The binder covers a patch of the probable septum site-determining protein MinC, from Pseudomonadota, where the edge of a β-strand runs beside a helix. Hydrophobic side chains line this surface, and the helix also carries acidic residues and lysines. All structures and effects on binding described here are computed estimates, and none has been measured.

Target sequence: MMVYIMNAFDIKSTKMDVLSISLHTSDLFDLEDVLVKLGKKFQESGVVPFVLDVQEFDYPESLDLAALVSLFSRHGMQILGLKHSNERWAAAAMKYHLLFCLSHSENVKELGQVEVQKTEDGQKARKTVLITSPVRTGQQVYAEDGDLIVTGAVSQGAELIADGNIHIYAPMRGRALAGAKGDTSARIFIHSMQAELVSVAGIYRNFEQDLPNHLHKQPVQILLQDNRLVISAIGSE

Starting minibinder, 80 residues: GIETFSREEAVEAMRKYFPKYKNIDVSTMEAFRGGNKIVFVFKSKDGKDFLATVKDDKPLLIVAAPSRQLAEEAREKILS

A model of the two together, with the target as the first chain:
């Protein structure tokens, strides 16, 4: 039997901006040398916490997380969490009371690497990244130099990025950024439109209250036309 | 002194030292060498400012900056 105290608290969805640090060495002396030189304003922006991206390290045992967190803290940089594409890091994050952000990285991209040559001297076919699992809050997927196809549901707070097109054959509740290197011909295809934000070639649209009802949860395509995002229904009754 | 990379050279160097880091607006990339260090200053694809450092041909870290100006000031201190 559940016992509730009504109005004791509210549960609401919220977003918080965090800054990132991508770690590329475990050498504490080299890291400290840089941190000292970043300056007080760099460090005193510490109202905004940091996520430490440790993607370059395969195993938690390769890093002294206690020493790293302490080092950054001594320089005014509060580490809130760890980011890695492999769940083996979750236990290490929990041990040090850090949030764990599961990311979809270049390892996932290798599953979709099928190169198709169009002509004898033509460009290589774009590499397509295929994601069949759900993309959850706080996760980011990036398809470099190619298209992204997602067949799992995309949660609010999840982020999809591609240099080419993005195809989402599932409910899309997160953010999608196509044409990320400036490809204005990129498109986003969404089976069930509930996105927080869409972008093509850096032109953004946020959907707090602006999505017309007739497009909500509908199959849509999104493209740039005359430097404006156009959202139109596709192939449904 | 400090050597300034061309944008093409800066992008090539960034890809050499940070090959897995892709959230970069390449049109904003700048790189500078001073002695055994290289510092990159760039914007992410969503417009946030970043600084990346290399020492002795070894990448050290990429860090978000509060502003482009602060990233540039840090670059000057790192390379001085």
């Amino acid at each position: 039997m559940m016992v509730y105290i009504m109005n004791a608290f509210d549960i609401k969805s919220t977003k918080m901006d965090v800054l990132s640090i991508s770690l590329h060495t475990s050498d504490l002396f080299d890291l400290e040398d840089v941190l000292v030189k970043l300056g007080k304003k760099f460090q005193e922006s510490g109202v905004v916490p940091f996520v430490l991206d440790v993607q370059e390290f395969d195993y938690p045992e390769s890093l002294d997380l206690a020493a790293l967190v302490s080092l950054f803290s001594r320089h005014g940089m509060q580490i809130l969490g760890l980011k890695h594409s492999n769940e083996r890091w979750a236990a290490a994050a929990m041990k040090y009371h850090l949030l764990f952000c599961l990311s979809h990285s270049e390892n996932v991209k290798e599953l979709g690497q099928v190169e198709v040559q169009k002509t004898e001297d033509g460009q290589k076919a774009r590499k397509t990244v295929l994601i069949t699992s759900p993309v959850r809050t706080g996760q980011q997927v990036y398809a470099e130099d190619g298209d992204l196809i997602v067949t799992g549901a995309v949660s609010q707070g999840a982020e999809l990025i591609a240099d080419g097109n993005i195809h989402i054959y599932a409910p899309m509740r997160g953010r999608a950024l196509a044409g990320a290197k400036g490809d204005t011909s990129a498109r986003i295809f969404i089976h069930s439109m509930q996105a927080e934000l869409v972008s093509v070639a850096g032109i953004y649209r946020n959907f707090e209250q602006d999505l017309p009802n007739h497009l909500h949860k509908q199959p849509v395509q999104i493209l740039l036309q005359d430097n404006r995002l156009v959202i139109s229904a596709i192939g449904s009754e | 002194g400090i050597e300034t990379f061309s944008r093409e050279e800066a992008v090539e160097a960034m890809r050499k030292y940070f090959p897995k880091y892709k959230n970069i607006d390449v049109s904003t990339m700048e790189a500078f060498r001073g002695g055994n260090k290289i510092v990159f200053v760039f914007k992410s694809k969503d417009g946030k400012d970043f600084l990346a450092t290399v020492k002795d041909d070894k990448p050290l870290l990429i860090v978000a900056a509060p502003s482009r100006q602060l990233a540039e000031e840090a670059r000057e201190k790192i390379l001085s």

The binder's fourth strand pairs backbone to backbone with target S20, S22, H24 and T25, while its third strand and second helix meet the target helix between D30 and F42. Each round edits the reference, meaning the best design so far. Edited positions always belong to the binder.

Problem: In round 1, is D46→Y + L51→M + L61→V an upgrade over the starting design?

Solution: No, it is a large predicted downgrade, and the start remains the reference. Loop position 46 has no steady target contact either way. On the third strand, M51 packs against target L38, which leucine only grazes, but on the fourth, V61 gives up packing on target L31. The binder shifts, and its A74 loses its packing on target L38 and F42. No single edit can be blamed.

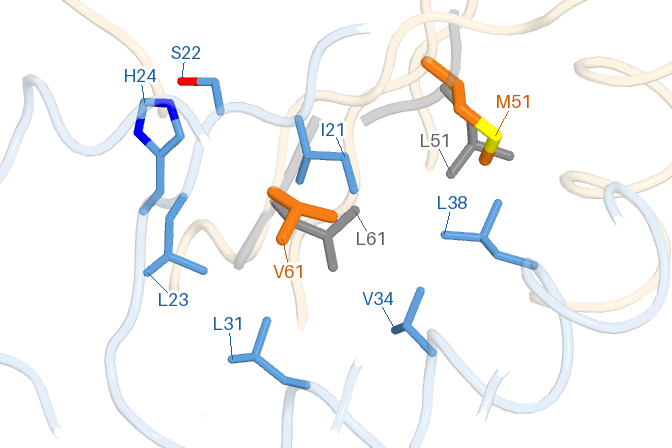
L61→V and L51→M near target I21, L31 and L38, with old side chains gray, new ones orange and target residues blue. These views use one predicted model apiece and draw its polar contacts as dashes; a bond that most other predictions lack is treated as absent in the text.

Problem: How does round 2's L70→F variant compare with the reference in affinity?

Solution: It is predicted to outperform the reference, and takes its place. In the second helix, leucine rests on target K41, whereas phenylalanine also reaches target F42, so the larger ring plausibly suits this aromatic neighbour. The pose shifts too, giving binder K55 a second salt bridge, to target D33.

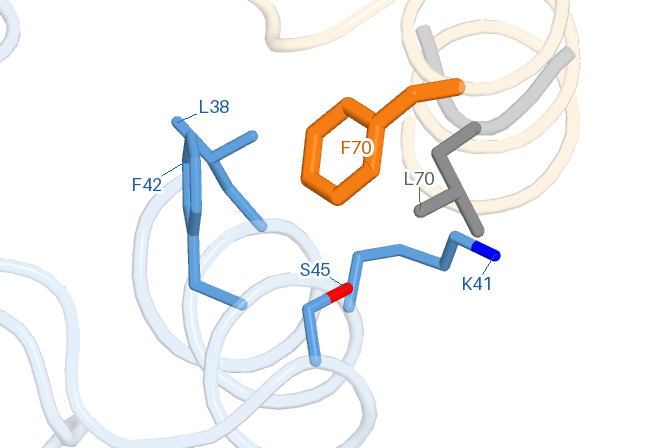
L70→F beside target L38, K41 and F42.

Problem: Is I62→F, in round 3, a gain-of-affinity edit?

Solution: No, modelled affinity drops sharply, and I62 stays. Both residues pair through the fourth strand's backbone with target S22, so their own contacts do not explain the drop. Nearby, binder L60 loses its hydrogen bond to target T25 and binder V63 leaves target F50, suggesting that the bulky ring disturbs the strand's fit.

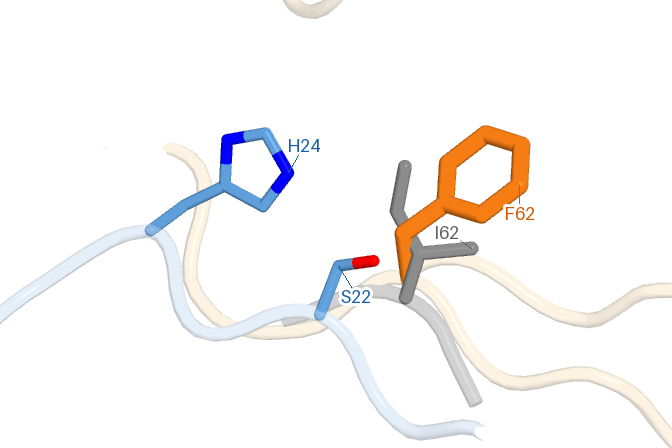
I62→F beside target S22 and H24.

Problem: Should round 4's V63→L go forward in affinity maturation?

Solution: No; it is expected to undermine binding. Either side chain reaches from the fourth strand into the hydrophobic cluster of target I21, L38, F42 and F50. With leucine, however, binder T53 comes off target V34 and binder P66 off target F42. The extra carbon may crowd a space that valine already fills.

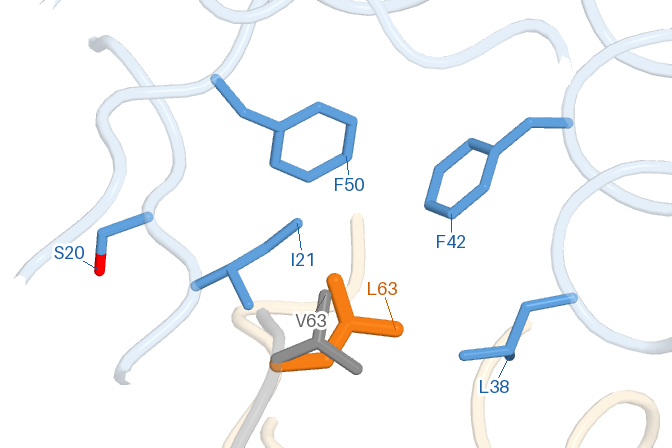
V63→L among target I21, L38, F42 and F50.

Problem: Is binding impaired by P59→H in round 5?

Solution: Yes, severely in the prediction, so proline stays. P59 lies against target H24 near the start of the paired strand. The variant cannot be placed reliably on the target, leaving its contacts unknown. Proline's rigid ring may help hold the backbone in shape for pairing.

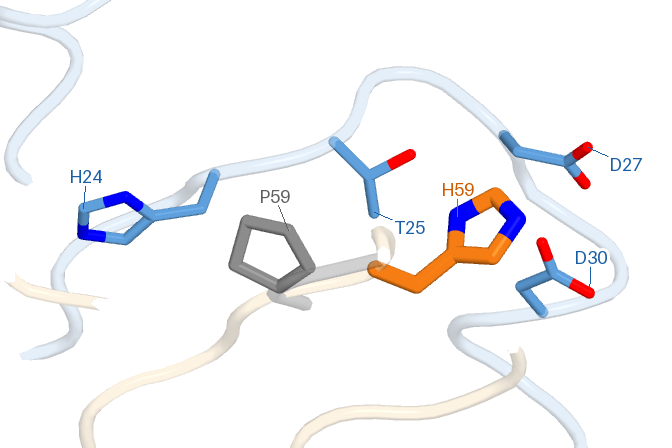
P59→H near target H24, T25 and D30, with the variant laid onto the earlier design's pose.

Problem: In round 6, is I62→T + K77→R + I78→K an upgrade over the reference?

Solution: No, it is a steep computed downgrade and is set aside. In the reference, I62 pairs with target S22, while in the second helix K77 meets target K37 and K41, and I78 covers target V34. The variant has no dependable pose. Putting a charge against hydrophobic V34 could be costly, but the three effects cannot be separated.

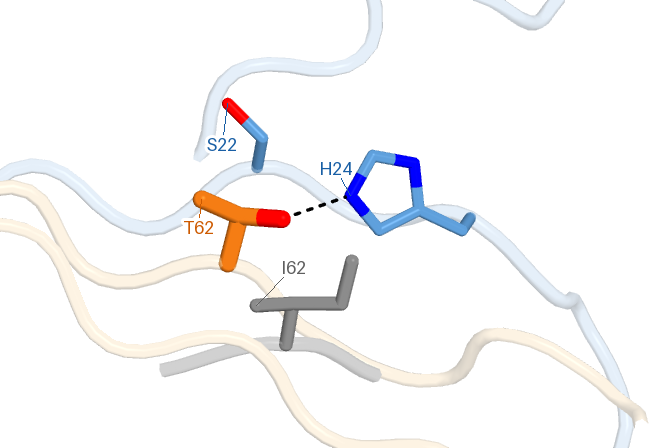
I62→T beside target S22 and H24.

Problem: How does K55→Y, in round 7, measure up to the reference?

Solution: It falls far short in predicted affinity and is dropped. From the third strand, lysine forms salt bridges with target D30 and D33. Tyrosine still leans on D30 but has no positive charge to offer either aspartate, which probably accounts for the loss.

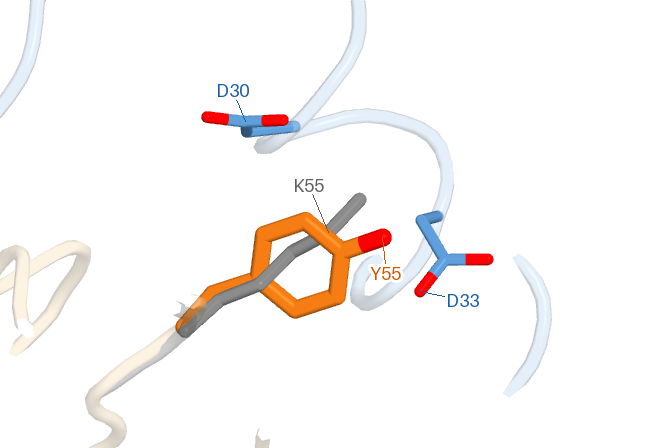
K55→Y near target D30 and D33, with the old binder laid onto the new pose.

Problem: Does L60→N bring a gain of affinity in round 8?

Solution: No, it greatly reduces modelled affinity, so leucine remains. On the fourth strand, L60 makes backbone hydrogen bonds with target H24 and T25 and packs against target T25, D30 and V34. Asparagine keeps the H24 bond and adds one to the D30 backbone, but loses the rest. One new polar contact seems a poor exchange for that packing and pairing.

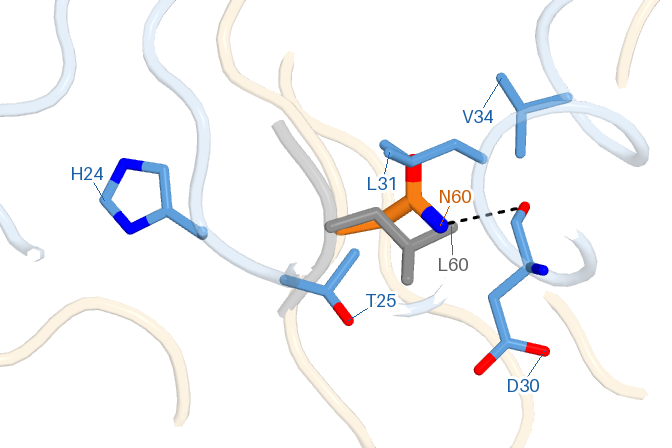
L60→N among target H24, T25, D30 and V34.

Problem: Should K55→F be carried forward from round 9?

Solution: No; it is predicted to weaken binding badly. Lysine bridges target D30 and D33, whereas the phenylalanine variant finds no trustworthy placement. As with tyrosine, the likely problem is an uncharged ring facing an acidic patch.

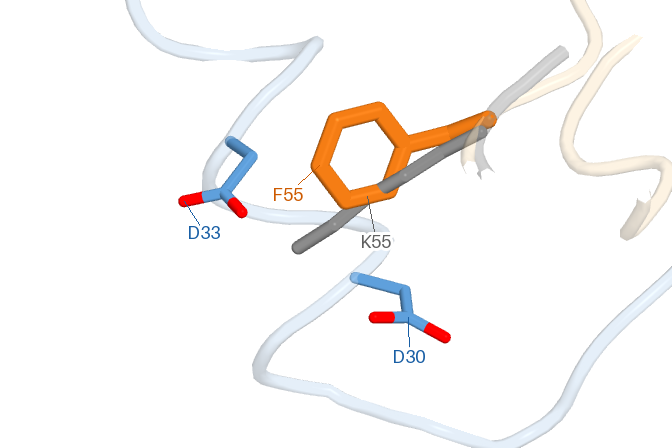
K55→F beside target D30 and D33.

Problem: Does A74→M impair binding in round 10?

Solution: Yes, computed binding is weaker, and alanine stays. From the second helix, alanine only brushes target L38 and K41, and methionine packs against both. Yet binder T53 loses target V34 and binder V63 loses target F50. A longer side chain may gain local contact by prying other parts of the interface apart.

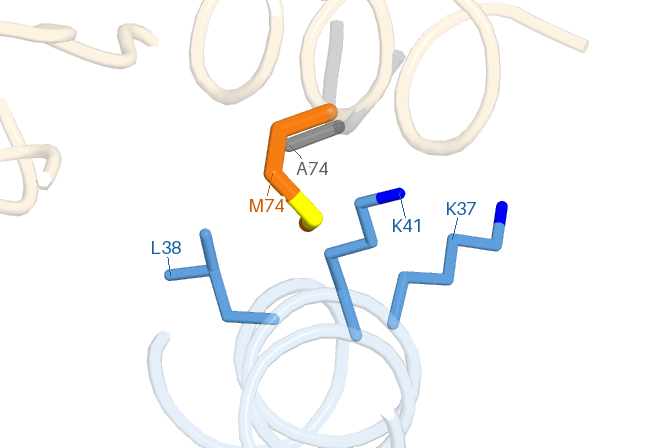
A74→M beside target K37, L38 and K41.

Problem: In round 11, is A64→Q an upgrade over the reference?

Solution: Yes, it is a predicted upgrade and joins F70 in the new reference. On the fourth strand, alanine touches target L19 and pairs with the backbone of target S20. Glutamine keeps both contacts, packs on S20 and adds a side-chain hydrogen bond to its backbone. That probably secures this end of the strand, although binder L60 loses its bond to target T25.

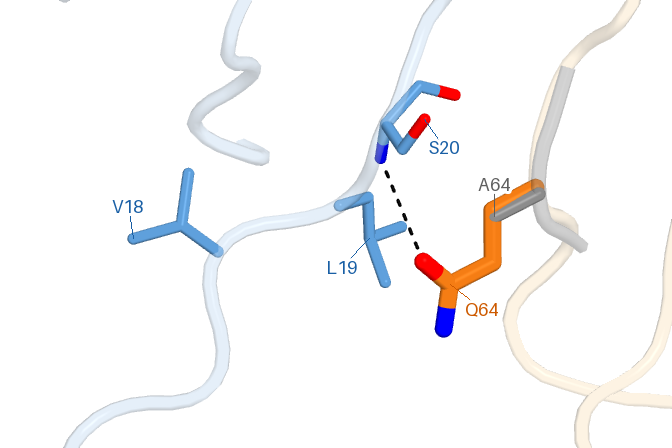
A64→Q beside target V18, L19 and S20.

Problem: With Q64 in place, how does P59→H compare with the reference in round 12?

Solution: Its expected affinity falls far short, and proline is kept again. Proline packs against target H24, while histidine finds no lasting partner. The binder shifts, and its L60 comes away from target V34. Two losses on different backgrounds suggest that histidine cannot supply proline's shape here.

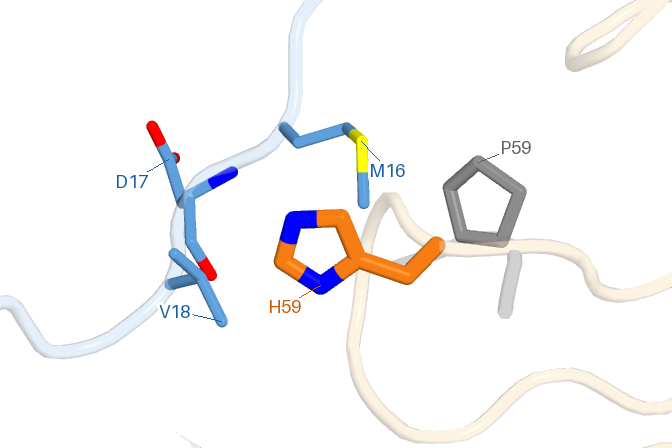
P59→H with target M16, D17 and V18, the old binder laid onto the new pose.

Problem: Is round 13's T53→V + D56→N + K77→L a gain-of-affinity combination?

Solution: Yes, predicted affinity improves, and all three edits enter the reference. On the third strand, valine keeps threonine's contact with target V34 while replacing a hydroxyl with a methyl. In a loop, N56 removes a negative charge close to target D30. In the second helix, L77 lies against target K41 as lysine does, without the like charge. Binder L60 also regains its bond to target T25. Each edit is chemically plausible, but none is tested alone.

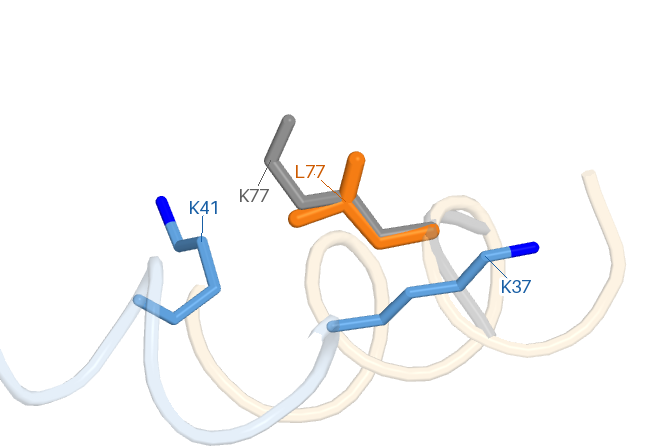
K77→L near target K37 and K41, with the old binder laid onto the new pose.

Problem: Should L61→T + V63→N + F70→D advance from round 14?

Solution: No; the set is modelled to undermine binding severely. Position 61 only skims the target before and after. Polar N63 retains target L38 but loses I21, F42 and F50, while D70 gains a salt bridge to target K41 and lets go of target F42. Lost hydrophobic packing likely outweighs the new charge pair, though each edit's share is unknown.

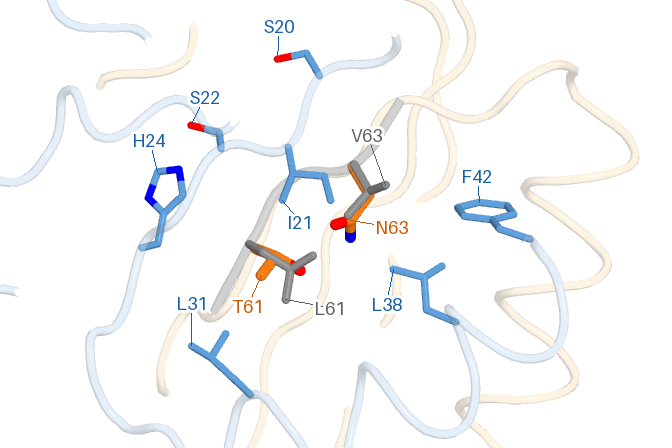
V63→N and L61→T among target I21, L31, L38 and F42.

Problem: Is binding impaired by S80→Q in round 15?

Solution: No, predicted binding is roughly preserved, and the reference stands. Serine and glutamine both use their backbone to hydrogen-bond with target K37, so the side chain at the binder's C-terminus appears to matter little.

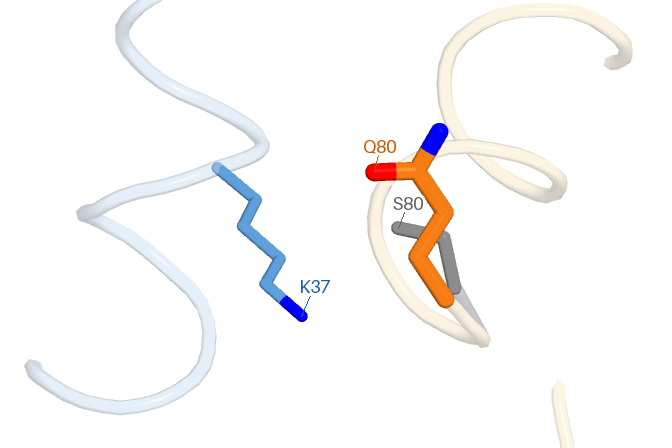
S80→Q near target K37, with the old binder laid onto the new pose.

Problem: In round 16, is K55→R an upgrade over the reference?

Solution: No, it is a sideways move in computed affinity, so lysine stays. Arginine keeps the salt bridges to target D30 and D33 and adds packing on D33. Set beside tyrosine and phenylalanine, it suggests that positive charge is what this position needs.

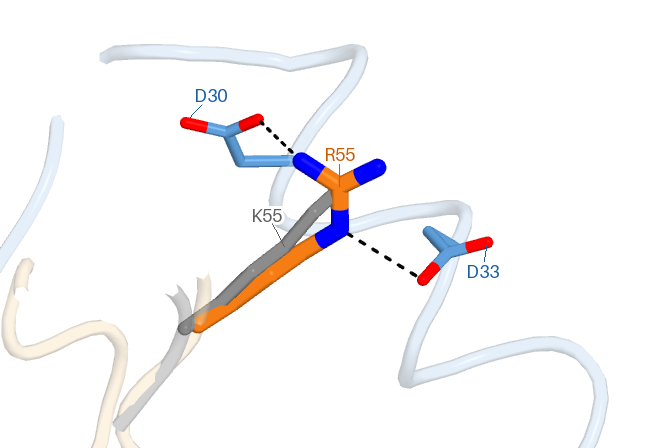
K55→R beside target D30 and D33.

Problem: How does round 17's S80→D variant compare with the reference?

Solution: It matches the reference closely in predicted affinity and is not adopted. Serine's backbone hydrogen bond to target K37 gives way to a glancing contact, but binder L77 picks up such a bond. That may compensate, and it fits the picture of a tolerant chain end.

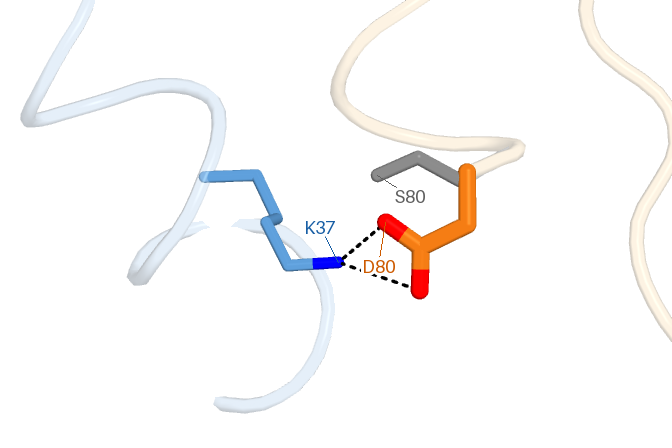
S80→D beside target K37.

Problem: Does K37→R + N56→D + Q64→E bring a gain of affinity in round 18?

Solution: No, modelled affinity is about unchanged, and the reference holds. On the second strand, binder R37 keeps lysine's salt bridge to target D33 but sits near the target's own K37. D56 restores a like charge beside target D30, and E64 reproduces glutamine's contacts with target L19 and S20. The repulsions may be mild, or the edits may offset one another.

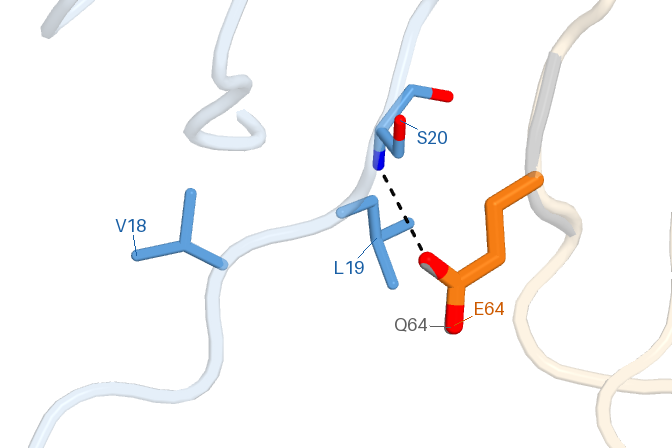
Q64→E beside target V18, L19 and S20.

The best design overall comes from round 13. It carries T53→V + D56→N + A64→Q + L70→F + K77→L and is predicted to bind far better than the start.

Final sequence: GIETFSREEAVEAMRKYFPKYKNIDVSTMEAFRGGNKIVFVFKSKDGKDFLAVVKNDKPLLIVQAPSRQFAEEARELILS

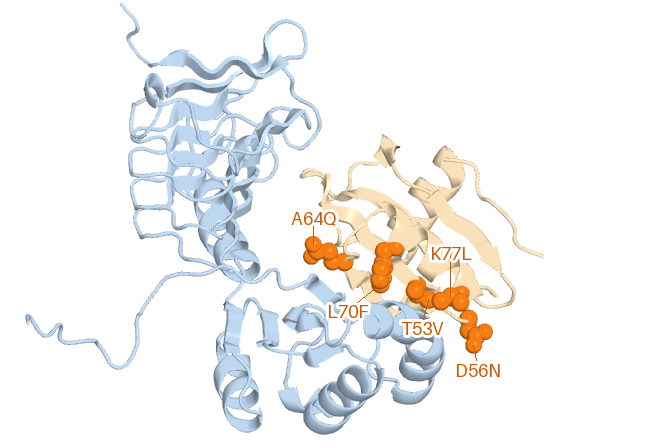
The whole final complex, with the target pale blue, the binder pale orange and side chains that differ from the start as orange spheres.

Against this surface of MinC, the predictions favor a binder strand that pairs with the target from S20 to T25 and carries closely fitted side chains. That means proline at 59 against target H24, leucine at 60, isoleucine at 62, and valine at 63 in the cluster of target I21, L38, F42 and F50. At 64 they favor a longer polar side chain, such as glutamine, that can reach the backbone of target S20.

Along the target helix, they favor lysine or arginine at binder position 55 for target D30 and D33, phenylalanine at 70 for target K41 and F42, and a small residue at 74. Binder V53, N56 and L77 are favored as a group, and position 80 accepts each polar residue tried. The changes to avoid are uncharged rings at 55, histidine at 59, polar replacements for hydrophobic contacts such as L60, and extra bulk at 62, 63 or 74, where a side chain can keep or gain contacts of its own while others are lost.